Researcher: The target is a DUF4189 domain-containing protein from Gammaproteobacteria, possibly just one domain of it. Its site is a patch of strands and loops, met by a 63-residue minibinder.

Target: MLFLGLPPVAGAEGRCPPGQYPIGGQGVGGCAPIPGGDAGSGQTGPIQTGRWNKTWGAIAMASNGDVGVSVGKVRKADASNEALANCSQHGASDCKVTQTYKNQCVALVSPRTSAFGGSTFGRAESVSAATSLAMGLCTKRGSEGCKVIYSACSEPEFQSF

Starting binder: MSEEELYEEFIEFMKKNKYEPDGPLLPKKMFKFYKELVKKGDGEIAYIKDNPDSPYVSFYIIV

Here is the predicted structure of the unmutated complex.
Amino acid sequence: MLFLGLPPVAGAEGRCPPGQYPIGGQGVGGCAPIPGGDAGSGQTGPIQTGRWNKTWGAIAMASNGDVGVSVGKVRKADASNEALANCSQHGASDCKVTQTYKNQCVALVSPRTSAFGGSTFGRAESVSAATSLAMGLCTKRGSEGCKVIYSACSEPEFQSF
Amino acid sequence: MSEEELYEEFIEFMKKNKYEPDGPLLPKKMFKFYKELVKKGDGEIAYIKDNPDSPYVSFYIIV
């Protein structure tokens, strides 16, 4: 077997021996026994009926107040790039990603002025909870005119077999 | 069985498997799936495979 040290393909999952399934992090190569996956006629153990795609969202902001957003992207980089593109489409040249988030809801709150800091973010299982967190951060530090300017959820997506 | 009792069963299943969801929306979606599975009698969730570096969470069912 020749192993040439080629760059890995991004997003690829590791392989496991028969009767085992992948566990752990990317490239770790962890495997665990499949319950009921013993060799034998007609029994294959538990079957995979589907999977949940983890999804990323991102928020990009420019100094002129332009905001670009994305949700529902399988890859973090795709979420970031779309948010940047959306932020820039009205001509801003200084867009940067200020937040990325996965499988959750967010709220972005901005004060009228940034004397005590700029925008605040909340992350939670609902828009209302995320909003309360972001608003609380903005008001507790003394900012005035705190206003929700964006909220969304990046929801996991089911993919059936 | 009530929805509250079913949710408690689901939570105990996750604890027994030491599954820590990747973001708070995943357990909500999986519970919705679990409810439909139990309602239809199409099987039971055997385990959940969550690789932190993978873009996916897989679940396996005993029919």

Modeller: Every structure and binding effect here is computed, not measured. The binder's second strand pairs with the target's backbone between Ile47 and Lys54, while its second helix covers target Trp52, Pro156 and Phe158.

Researcher: What comes of changing binder lysine 18 to serine, proline 27 to lysine and lysine 49 to proline? Only Lys49 reaches the target, grazing its Tyr21.

Modeller: Predicted binding is greatly improved, making this the baseline. No new residue makes steady contact, but binder Leu26 gains a backbone hydrogen bond with target Asn103. The benefit may be indirect.

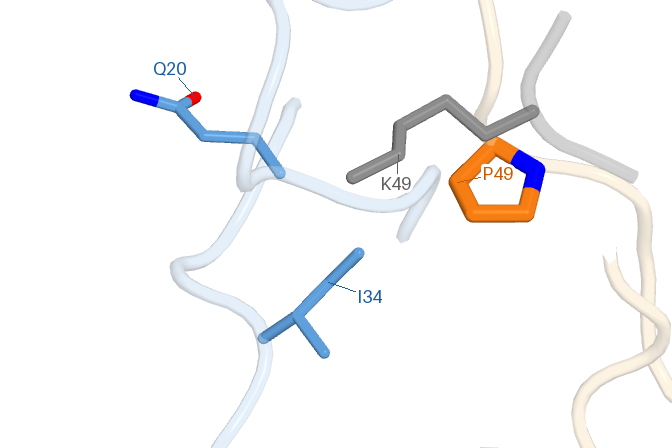
Lysine 49 to proline near target Gln20 and Ile34, with the old side chain gray, the new orange and target residues blue. Only one of the repeated predictions is pictured each time, with dashes for its possible hydrogen bonds; the text goes by what most predictions agree on, which may be fewer bonds.

Researcher: And valine 57 to proline with isoleucine 61 to threonine? Their backbones pair with target Trp52 and Ile47, respectively.

Modeller: That ranks far worse, so the baseline stays. Both pairings vanish and the binder shifts. Proline lacks an amide hydrogen, which probably disrupts the pairing, though threonine may contribute.

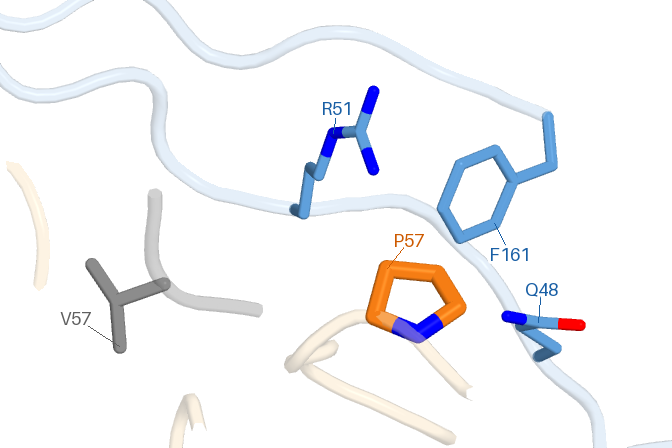
Valine 57 to proline, with target Gln48, Arg51 and Phe161.

Researcher: Methionine 30 to isoleucine and proline 55 to glycine? Met30 rests against target Trp52, and Pro55 bonds to target Lys54's backbone.

Modeller: The pair is computed to be strongly unfavorable. Gly55 keeps the bond, but Ile30 hardly reaches Trp52, and binder Phe33 leaves target Thr49 and Phe158. Shorter, branched isoleucine may fit poorly, or glycine may loosen the loop.

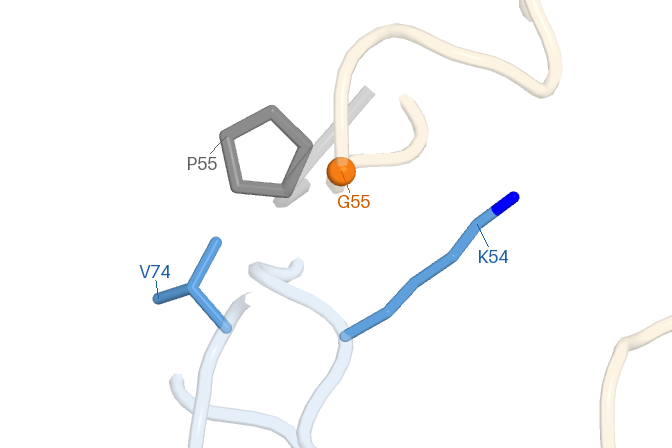
Proline 55 to glycine, with target Lys54 and Val74.

Researcher: What about lysine 29 to methionine and proline 52 to aspartate? Lys29 lies against target Trp52 and Pro156 and salt-bridges Glu155; binder Pro52 brushes target Lys54.

Modeller: This ranks better and becomes the baseline. Met29 keeps the packing without the salt bridge, Asp52 stays peripheral, and binder Phe33 and Phe59 gain contact with target Gly50. An uncharged side chain plausibly suits this nonpolar patch.

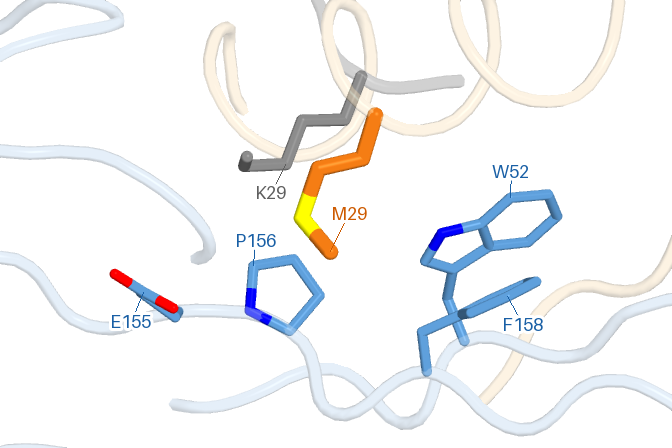
Lysine 29 to methionine, with target Trp52, Glu155, Pro156 and Phe158.

Researcher: Aspartate 50 to glutamate with valine 57 to tyrosine? Asp50 salt-bridges target Arg15, and Val57 nestles against target Trp52 and Lys54.

Modeller: Predicted binding is sharply reduced, with no reliable placement of the binder. Tyrosine may be too bulky, or glutamate too long.

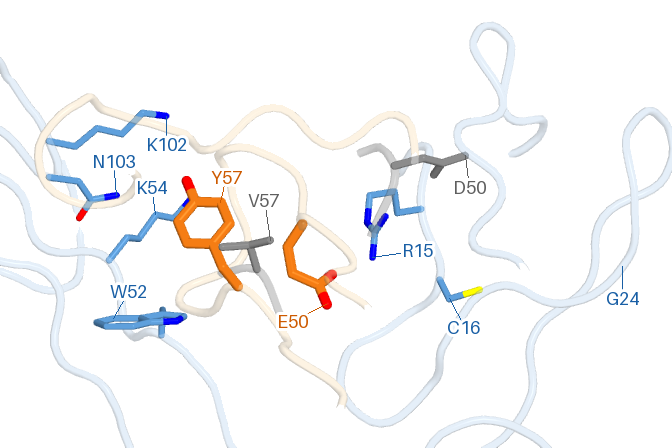
Valine 57 to tyrosine and aspartate 50 to glutamate, with target residues including Arg15, Trp52 and Lys54.

Researcher: Glutamate 9 to leucine and aspartate 22 to asparagine? Glu9, in the first helix, has no steady target contact; loop residue Asp22 salt-bridges target Lys54 and Lys102.

Modeller: The design ranks far worse, and its binding mode is uncertain. Either lost charge could matter.

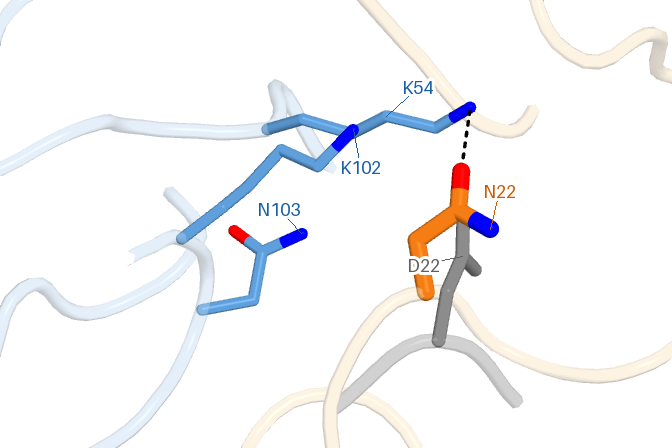
Aspartate 22 to asparagine, with target Lys54, Lys102 and Asn103.

Researcher: Suppose those two changes come with methionine 30 to aspartate, at the contact with target Trp52?

Modeller: That too is computed to be very unfavorable, leaving no dependable complex. A carboxylate probably suits tryptophan's ring poorly, but the other two changes already rank far worse without it.

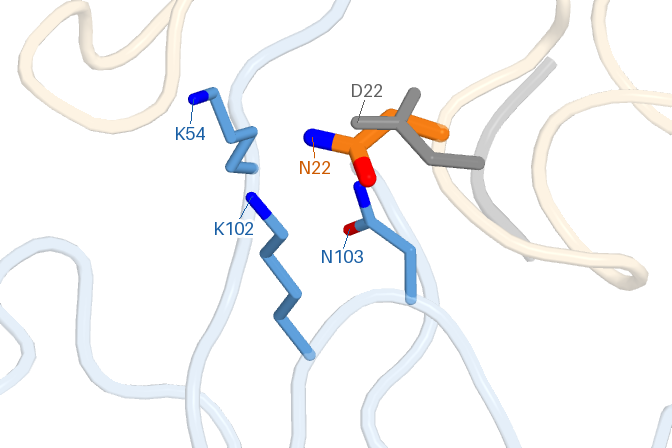
Aspartate 22 to asparagine beside target Lys54, Lys102 and Asn103.

Researcher: And methionine 14 to leucine, off the interface in the first helix, with aspartate 22 to asparagine and methionine 30 to aspartate?

Modeller: They are predicted to diminish binding greatly. The contacts are too uncertain to say which change is responsible.

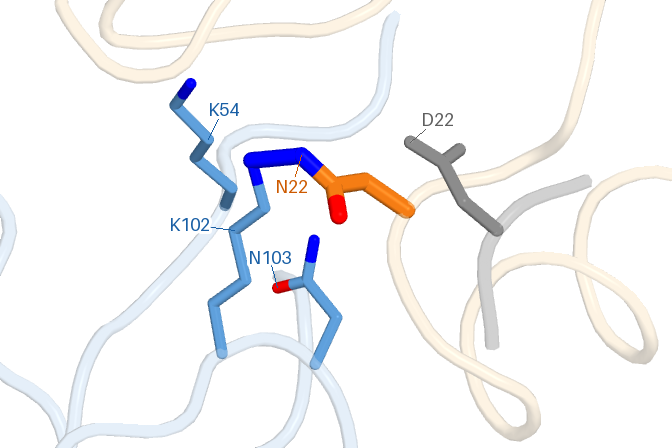
Target Lys54, Lys102 and Asn103 around the change of aspartate 22 to asparagine.

Researcher: Serine 18 to lysine, methionine 29 to lysine and glycine 43 to threonine? Only Met29 has steady contacts, with target Trp52 and Pro156.

Modeller: This ranks worse. Lys29 regains the salt bridge to target Glu155, while binder Phe33 loses target Gly50. That fits a preference for methionine, without isolating it.

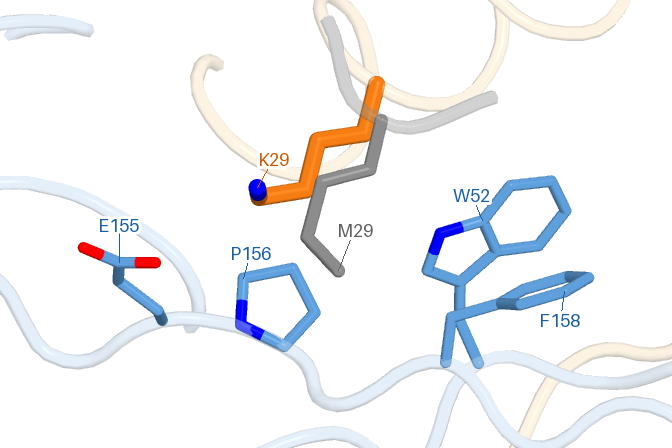
Methionine 29 to lysine, with target Trp52, Glu155, Pro156 and Phe158.

Researcher: What about just methionine 14 to leucine and aspartate 22 to asparagine, where Asp22 bridges the two target lysines?

Modeller: Predicted binding is improved, and both changes enter the baseline. Asn22 still touches both lysines and hydrogen-bonds to target Lys54, so the salt bridges appear dispensable. Leu14 makes no steady contact, and either change could explain the gain. The earlier design with this pair differed only by Asp30, which singles out that residue as damaging.

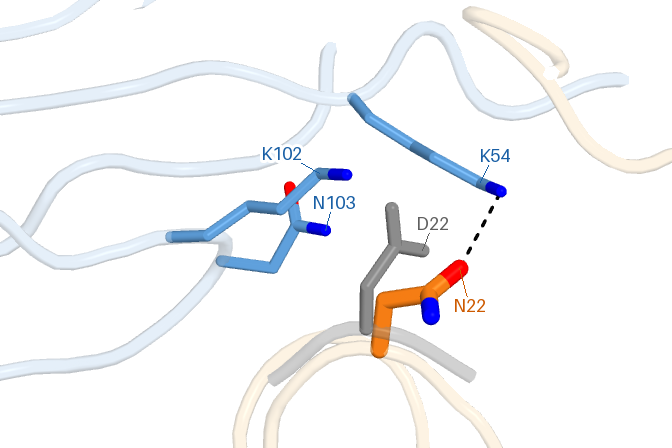
Aspartate 22 to asparagine, shown with target Lys54, Lys102 and Asn103.

Researcher: Glycine 43 to histidine, in a loop, and isoleucine 45 to glutamate, in the first strand? Neither steadily touches the target.

Modeller: Together they rank far worse, with no trustworthy placement. Contacts don't explain it; the binder's own fold may suffer.

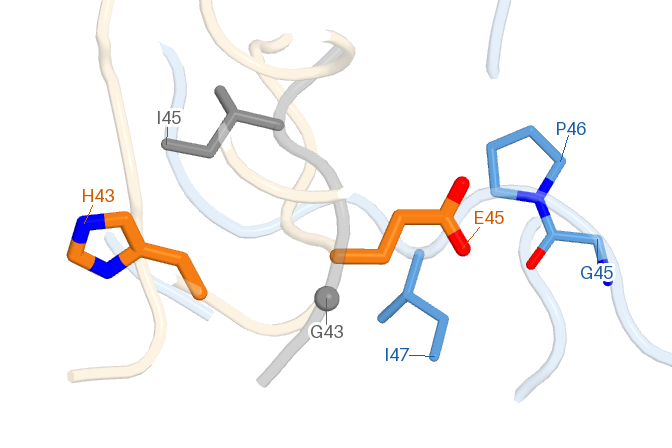
Isoleucine 45 to glutamate and glycine 43 to histidine, with target Gly45, Pro46 and Ile47.

Researcher: Asparagine 22 to aspartate, glycine 23 to aspartate and valine 57 to proline? Asn22 bonds to target Lys54, Gly23 skims target Lys102 and Asn103, and Val57 pairs with target Trp52.

Modeller: Predicted binding is greatly reduced, and no clear arrangement emerges. Proline in the pairing strand is again a likely cause.

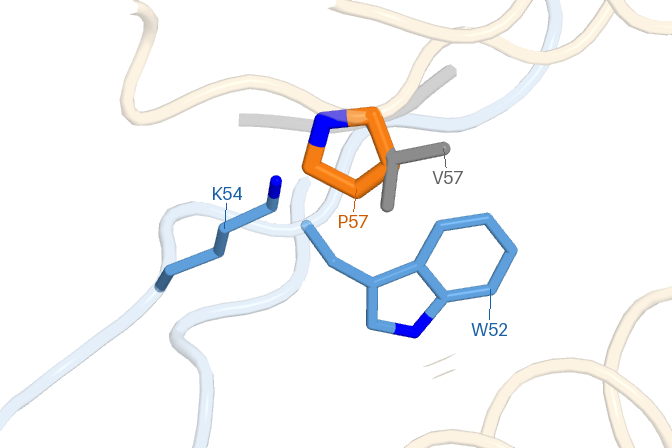
Valine 57 to proline, with target Trp52 and Lys54.

Researcher: Glutamate 9 to leucine, outside the interface, with methionine 30 to aspartate, against target Trp52?

Modeller: The combination is computed to be strongly unfavorable. The binder has no reliable position, consistent with Trp52 needing a nonpolar partner, though Leu9 may also hurt.

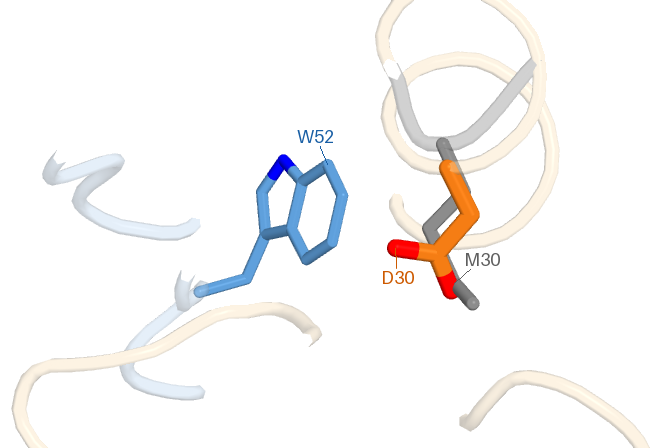
Methionine 30 to aspartate, with target Trp52.

Researcher: Glutamate 9 to leucine with isoleucine 45 to glutamate, both lacking steady target contacts?

Modeller: This ranks far worse, without a convincing complex. Swapping polar and nonpolar character at these positions might destabilize the binder.

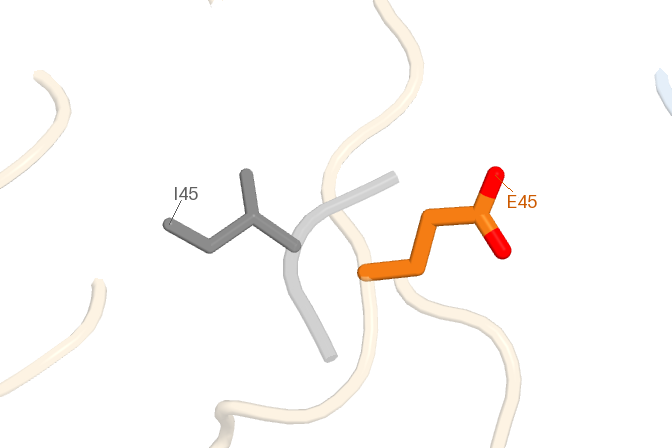
Isoleucine 45 to glutamate, with no target residue near enough to draw.

Researcher: And isoleucine 45 to glutamate with methionine 30 to aspartate, replacing a partner of target Trp52?

Modeller: They are predicted to diminish binding severely, and the placement is uncertain. Both put charge where hydrophobic packing is probably needed.

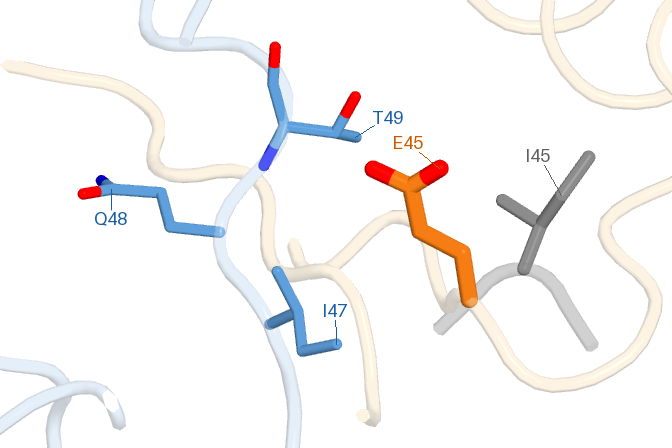
Isoleucine 45 to glutamate, with target Ile47, Gln48 and Thr49.

Researcher: Asparagine 22 to aspartate, isoleucine 48 to serine and proline 49 to lysine? Asn22 meets the target lysines, while in another loop Ile48 leans on target Pro46 and Pro49 grazes target Arg15.

Modeller: Predicted binding is much reduced. Asp22 restores the salt bridges, but Ser48 loses Pro46, and binder Phe33 and Leu37 leave target Thr49. Lost packing may outweigh the contacts that binder Phe59 gains.

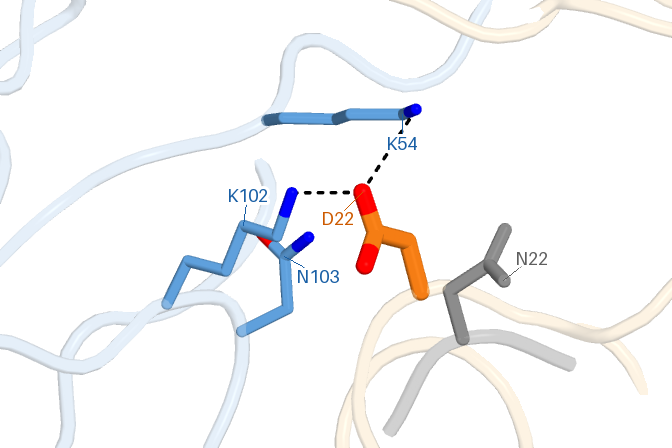
Asparagine 22 to aspartate, with target Lys54, Lys102 and Asn103.

Researcher: Glutamate 9 to leucine with glycine 43 to histidine, neither in steady contact with the target?

Modeller: That ranks far worse, with no dependable binding mode. An effect on folding is possible, but neither change is isolated.

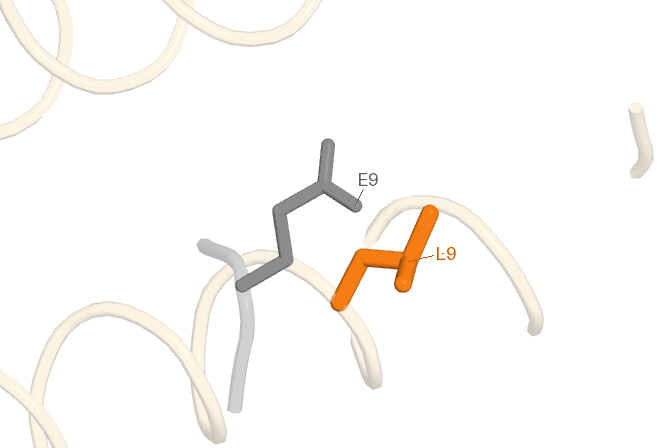
Glutamate 9 to leucine, with no target residue near enough to draw.

Researcher: Which design is best overall?

Modeller: The baseline carrying Leu14, Ser18, Asn22, Lys27, Met29, Pro49 and Asp52. It ranks far better than the start, with a confidently predicted interface.

Final binder: MSEEELYEEFIEFLKKNSYEPNGPLLKKMMFKFYKELVKKGDGEIAYIPDNDDSPYVSFYIIV

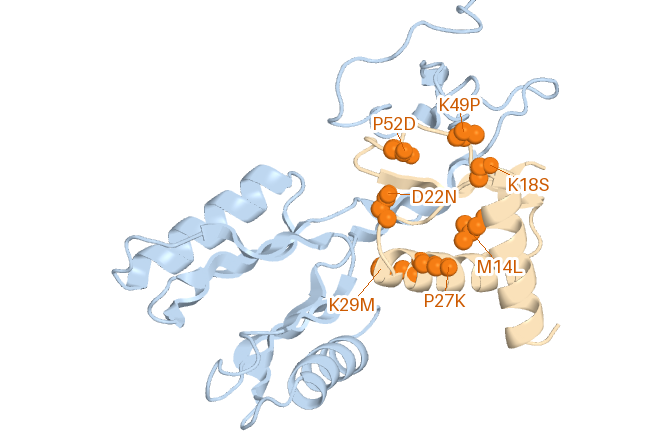
The final complex, with the target pale blue, the binder pale orange and side chains that differ from the start as orange spheres.

Researcher: So what does this target want from a binder?

Modeller: The predictions favor a strand whose Val57, Phe59 and Ile61 pair with the target's backbone from Ile47 to Trp52. Beside it, they favor nonpolar helix residues, Leu26, Met29, Met30 and Phe33, around target Trp52, Pro156 and Phe158. Binder Ile48 covers target Pro46, the backbones of Leu25 and Leu26 bond to target Asn103, and a neutral, polar Asn22 suffices beside the target's lysines.

They disfavor aspartate at binder position 30, and designs that restore salt bridges while losing packing rank worse. On the evidence of combined changes only, they also argue against proline or tyrosine at 57, isoleucine at 30, and disturbing Glu9, Gly43 or Ile45, which may support the binder's fold.